User: A leucine juts from the middle of a helix on my target, a Fis family transcriptional regulator from Burkholderia, and a helical minibinder is modelled against it.

Target: MPDGYVRDLSLKHHLALAGCMTGDGNHHLLVELIRTTYLAFYLWEAGIGDANLGVFLDAEIILDRAVLRAEASRRWCVEAGEDEAVKALLRLHDSQIGSVSARTFIESRARLDRLLSVGRSSSPLARHKSTAKRSLP

Starting binder: MEDPREDLEEIKRAVKELQENDDPDLADRVLELFEDIVEKILERIGDDEDYRKIIKNLIERAKRSFEEKDYKAFASVAIKMLLVLEVLIEYLV

What makes up the interface?

Reply: That leucine is the target's Leu15, covered by the binder's Tyr51, Ile54, Val87 and Leu88. On one side, binder Tyr91 meets target Ser10 and Leu11; on the other, binder Arg61 reaches target Thr22 and Asp24. All structures and outcomes here are computed, with no experimental check. Each variant is compared with its parent, the best design so far.

User: Binder Tyr51 rests on target Leu11 and Leu15, while binder Leu83 grazes Ala18 and Met21. Say whether mutating Tyr51 to Phe and Leu83 to Glu hurts or helps binding.

Reply: It hurts, in the prediction. Phe51 keeps only Leu15, and Glu83 just brushes Met21. Burying a charge near nonpolar residues may be costly, but either mutation could be responsible.

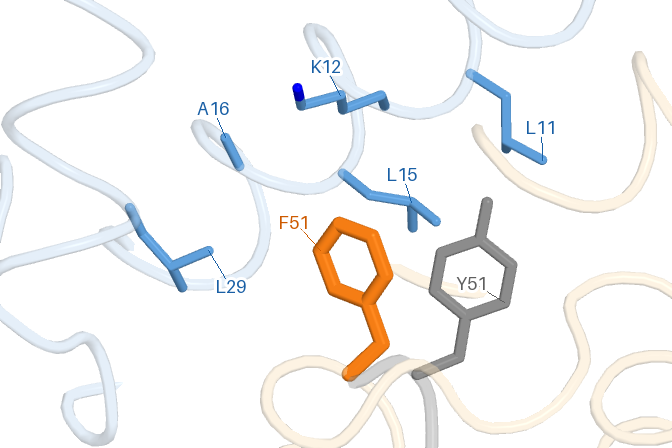
Tyr51 to Phe near target Leu11, Lys12, Leu15, Ala16 and Leu29, with the old side chain gray, the new one orange and target residues blue. In every panel, a dashed line is a polar contact in that particular model; the text goes by what most predictions agree on, which may be fewer bonds.

User: The binder's loop residue Asp22 has no lasting contact, and its Ile45 skims target Arg7 and Leu11. Would Asp22 to Pro with Ile45 to Leu help or hurt?

Reply: Hurt, as modelled. Neither new residue holds onto the target, and binder Tyr91 loses its hydrogen bond to the Ser10 backbone. The contacts offer no clear cause.

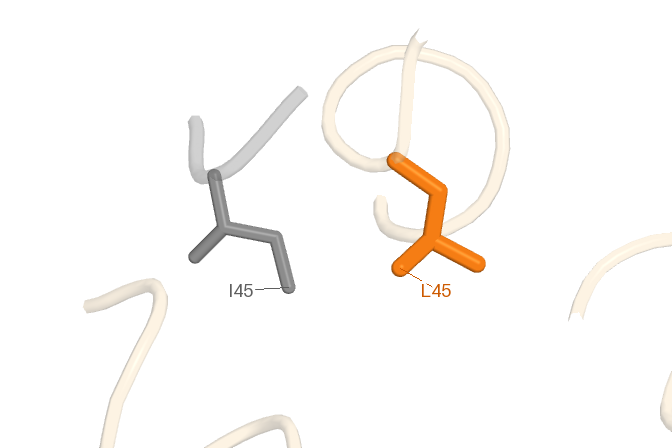
Ile45 to Leu, with the old binder overlaid on the new pose and no target residue near enough to draw.

User: Binder Arg61 hydrogen-bonds to the target's Thr22 backbone and forms a salt bridge with Asp24. Would Arg61 to Thr, plus Asp for the lightly touching Ile45, be a gain or a loss?

Reply: A predicted loss. Neither replacement keeps steady contact, and binder Tyr91 stops bonding to Ser10. Threonine is short and uncharged, so the missing salt bridge is a plausible contributor.

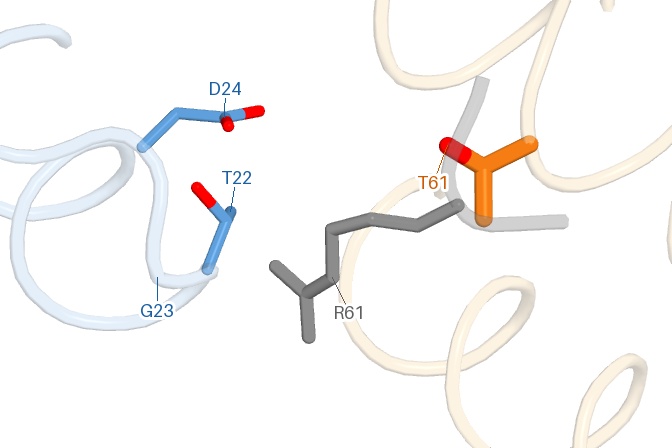
Arg61 to Thr beside target Thr22, Gly23 and Asp24.

User: Binder Leu58 lies against target Thr22. Is Leu58 to Val bad news for binding?

Reply: No, the prediction is good news, and this becomes the parent. Val58 only grazes Thr22 and Asp24, but binder Arg44 gains a salt bridge with target Asp8, despite nearing the positive Arg7, and binder Asp50 hydrogen-bonds to Asn26. A smaller side chain may let the binder settle differently.

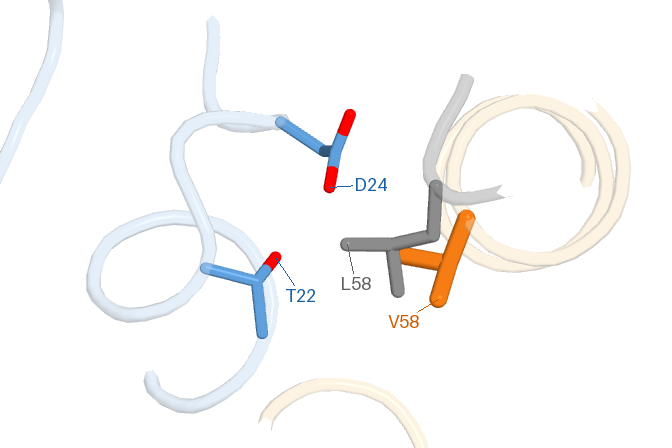
Leu58 to Val beside target Thr22 and Asp24.

User: In this parent, binder Tyr51 spans target Lys12, Leu15, Ala16 and Leu29. Say whether Tyr51 to Ile hurts or helps.

Reply: It is predicted to hurt. Ile51 reaches only Leu15, and the new links to target Asp8 and Asn26 disappear. A branched hydrocarbon may be a poor match for this partly polar patch.

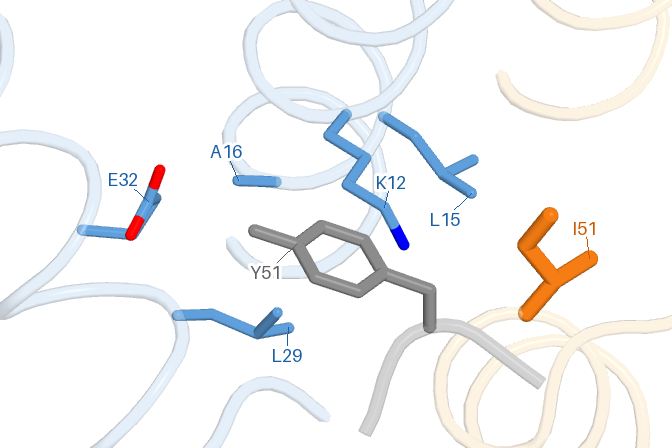
Tyr51 to Ile among target Lys12, Leu15, Ala16, Leu29 and Glu32.

User: Binder Leu88 sits on target Leu11 and Leu15. Would Leu88 to Ile, with Trp replacing that same Tyr51, help or hurt?

Reply: Hurt, and the predicted drop is large. Both new residues contact only Leu15, and the Asp8 and Asn26 links go again. Tryptophan may be too bulky here, though its effect is mixed with that of Ile88.

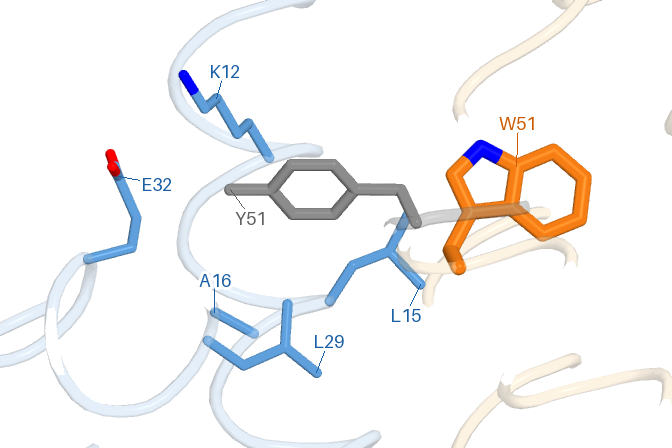
Tyr51 to Trp among target Lys12, Leu15, Ala16, Leu29 and Glu32.

User: Would Tyr51 to Leu alone, on the same patch, be a gain or a loss?

Reply: A heavy loss in the model. Leu51 retains target Lys12 and Leu15 but gives up Ala16 and Leu29, and binder Asp50 also leaves Leu29. Hydrophobicity alone seems insufficient at this position.

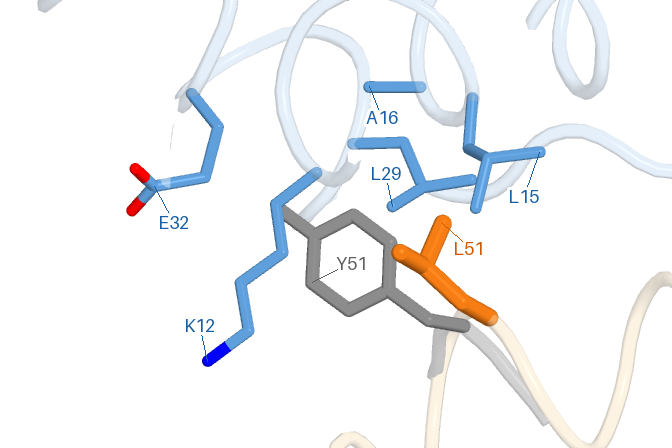
Tyr51 to Leu among target Lys12, Leu15, Ala16, Leu29 and Glu32.

User: Binder Val58 brushes target Thr22 and Asp24, and Leu88 covers Leu11 and Leu15. Is Val58 to Ser with Leu88 to Trp bad news?

Reply: Yes, predicted binding weakens. Ser58 only skims Asp24, Trp88 keeps just Leu11, and binder Tyr91 loses a hydrogen bond and its packing at Ser10 and Leu11. The large ring may crowd that tyrosine, though Ser58 could contribute.

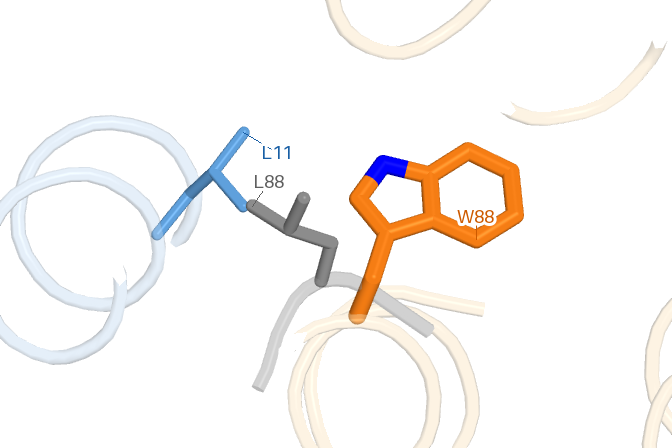
Leu88 to Trp beside target Leu11, with the old binder overlaid on the new pose.

User: Binder Glu2 has no regular target contact, while Tyr51 still covers its patch around Leu15. Say whether Glu2 to Ser with Tyr51 to Asn hurts or helps.

Reply: It helps, by the prediction, and both mutations are carried forward. Ser2 stays clear of the target, and Asn51 touches only Leu15. The Asp8 and Asn26 links vanish, but binder Asp50 forms a salt bridge with Lys12, Ile45 settles on Leu11, and Asn57 meets Asp24. A compact polar residue may give its neighbours room, but neither mutation is tested alone.

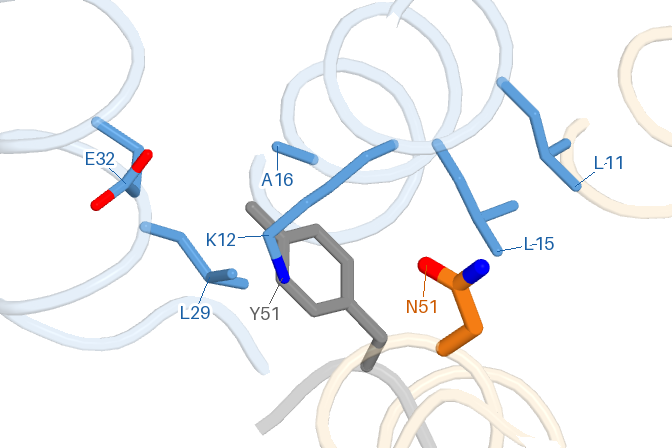
Tyr51 to Asn among target Leu11, Lys12, Leu15, Ala16, Leu29 and Glu32.

User: Binder Tyr91 leans on target Arg7, Ser10 and Leu11 and hydrogen-bonds to Ser10. Would Tyr91 to Phe help or hurt?

Reply: Hurt, according to the model. Phe91 keeps the same packing but loses the hydrogen bond. Only the hydroxyl is removed, so that bond probably matters.

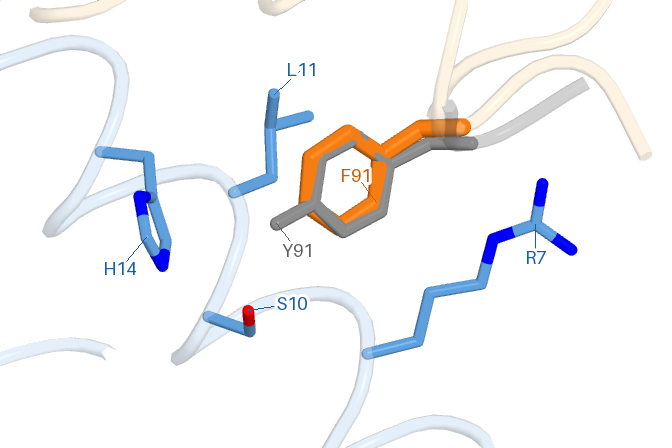
Tyr91 to Phe near target Arg7, Ser10, Leu11 and His14.

User: Binder Ile45 now rests on target Leu11, and binder Glu60 has no persistent contact. Would Ile45 to Leu with Glu60 to Arg be a gain or a loss?

Reply: Neither one; predicted binding is about the same, and the parent stays. Leu45 takes over the Leu11 contact and Arg60 remains unengaged, suggesting that a similar hydrophobe can serve at 45.

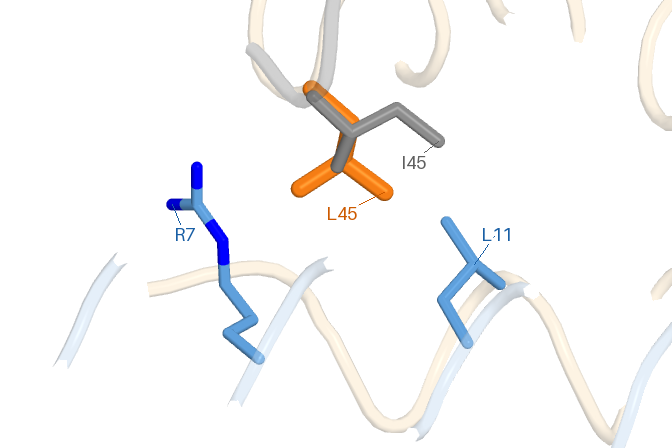
Ile45 to Leu near target Arg7 and Leu11.

User: Asp48, in a binder loop, makes a salt bridge with target Lys12. Is Asp48 to Phe bad news?

Reply: Yes, very bad news for predicted binding. Phe48 spreads over target Tyr5, Asp8, Leu9 and Lys12, but the lysine loses its salt bridges to both binder Asp48 and Asp50. The extra packing apparently cannot replace charge pairing.

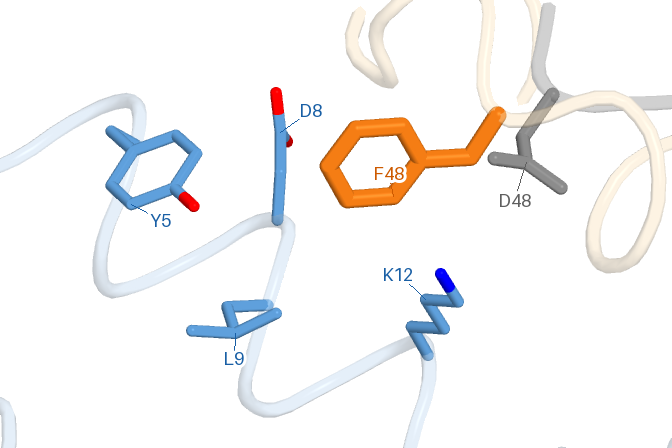
Asp48 to Phe near target Tyr5, Asp8, Leu9 and Lys12.

User: Binder Ile45 touches target Leu11, and binder Leu83 touches Met21. Say whether Ile45 to Asp with Leu83 to Tyr hurts or helps.

Reply: It hurts badly in the prediction. Asp45 loses contact. Tyr83 hydrogen-bonds to target His14 and presses against Leu17, Ala18, Met21 and Lys87, while binder Val87 leaves Leu15. The ring may displace the central packing, or the aspartate may suit Leu11 poorly, or both.

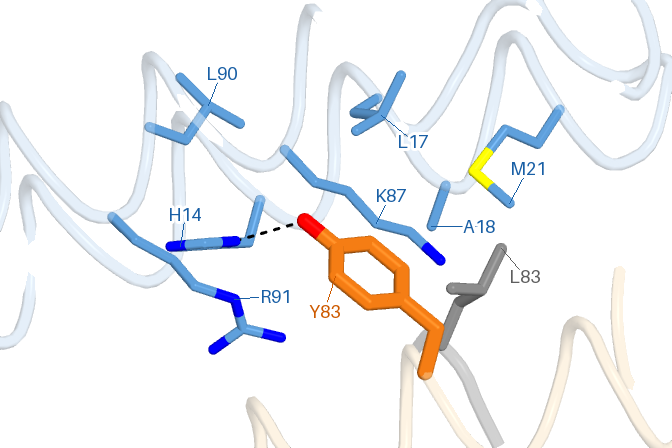
Leu83 to Tyr near target His14, Leu17, Ala18 and Met21, with the old binder overlaid on the new pose.

User: Binder Asn51 contacts target Leu15, and binder Lys80 lies on Thr22. Would Asn51 to His with Lys80 to Gln help or hurt?

Reply: Help, as computed, making this the parent. His51 hydrogen-bonds to target Glu32 and the Lys12 backbone and nestles against Lys12 and Leu29. Gln80 adds a hydrogen bond to the Thr22 backbone, and binder Asp50 turns from Lys12 to Asn26. Both new side chains appear to satisfy polar groups, so the credit cannot be divided.

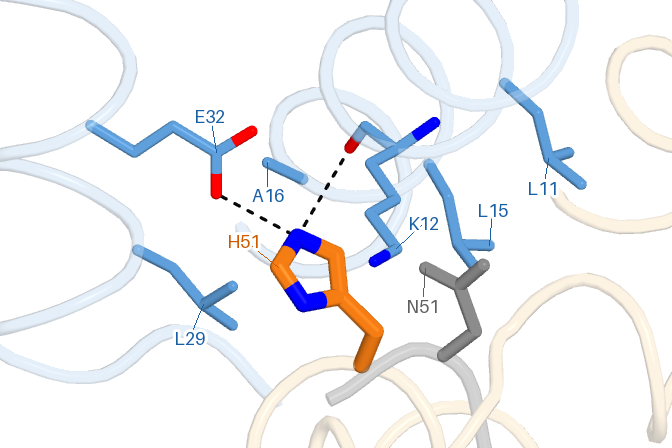
Asn51 to His among target Leu11, Lys12, Leu15, Ala16, Leu29 and Glu32.

User: Binder Arg61 still pairs with target Asp24. Would Arg61 to Asn be a gain or a loss?

Reply: A large predicted loss. Asn61 makes no steady contact, binder Gln80 lets go of Thr22, and Leu83 leaves Met21. This lone mutation suggests that arginine's reach and charge anchor that whole end of the interface.

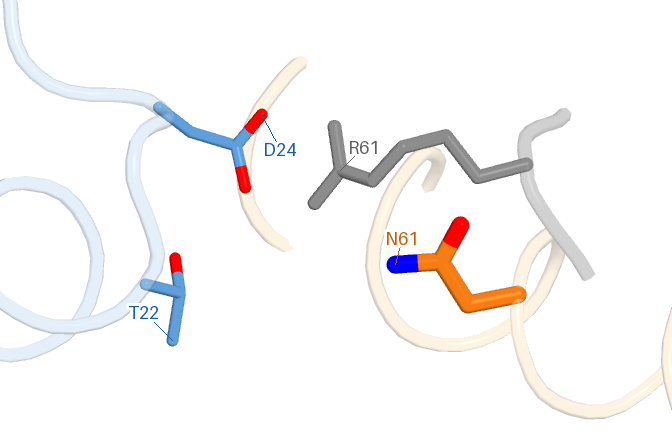
Arg61 to Asn beside target Thr22 and Asp24.

User: Binder Asp50 hydrogen-bonds to target Asn26 and touches His28 and Leu29. Binder Tyr91 bonds to Arg7 and Ser10 and covers Leu11. Is Asp50 to Gln with Tyr91 to Phe bad news?

Reply: Yes, predicted binding falls sharply. Gln50 keeps Asn26 and His28 but drops Leu29, while Phe91 lies on Ser10 and Leu11 without either hydrogen bond. That fits the earlier cost of removing the hydroxyl, though Gln50 may add to it.

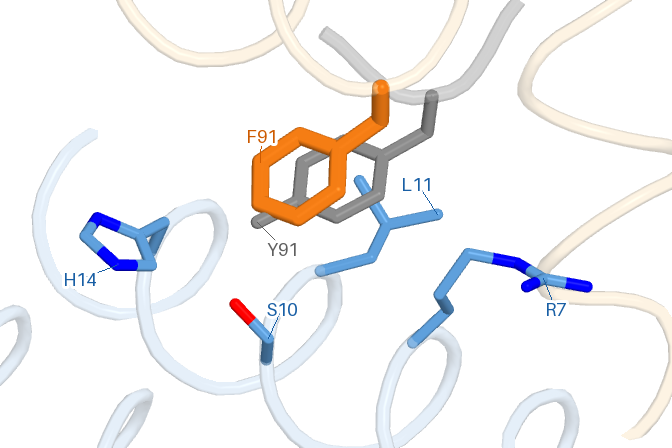
Tyr91 to Phe near target Arg7, Ser10, Leu11 and His14.

User: Which design is best overall, and what does this target want?

Reply: The best carries Glu2 to Ser, Tyr51 to His by way of Asn, Leu58 to Val and Lys80 to Gln. Its predicted binding is far better than the starting design's, and its interface is modelled with confidence.

Final binder: MSDPREDLEEIKRAVKELQENDDPDLADRVLELFEDIVEKILERIGDDEDHRKIIKNVIERAKRSFEEKDYKAFASVAIQMLLVLEVLIEYLV

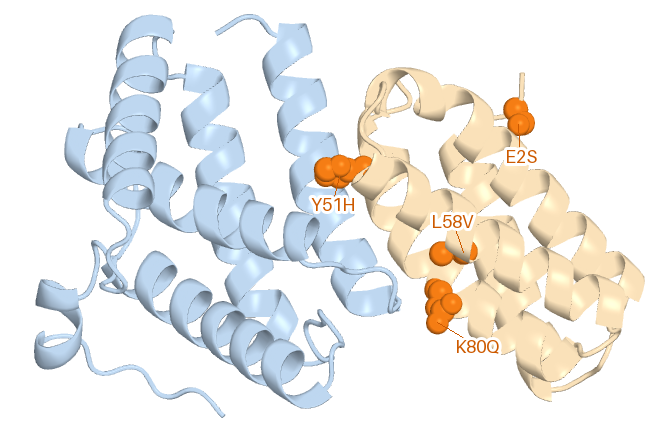
The final complex, with the target pale blue, the binder pale orange and side chains that differ from the start as orange spheres.

The predictions favor a nonpolar centre ringed by well-matched polar groups. Binder Ile45, Ile54 and Val87 cover target Leu15, and Leu83 rests on Met21. Around them, the binder needs a long positive residue at 61 for target Asp24, an acid at 48 for Lys12, and tyrosine at 91 for Ser10. The best design also has a compact polar ring at 51 reaching target Glu32, Asp50 bonding to Asn26, Gln80 bonding to Thr22, and the smaller valine at 58.

They disfavor breaking the salt bridges to target Lys12 and Asp24, removing the binder's Tyr91 hydroxyl, and placing Ile or Leu at 51. Bulky rings at binder positions 83 and 88, tryptophan at 51, and acids at 45 or 83 also look unpromising, although each appears only alongside another mutation.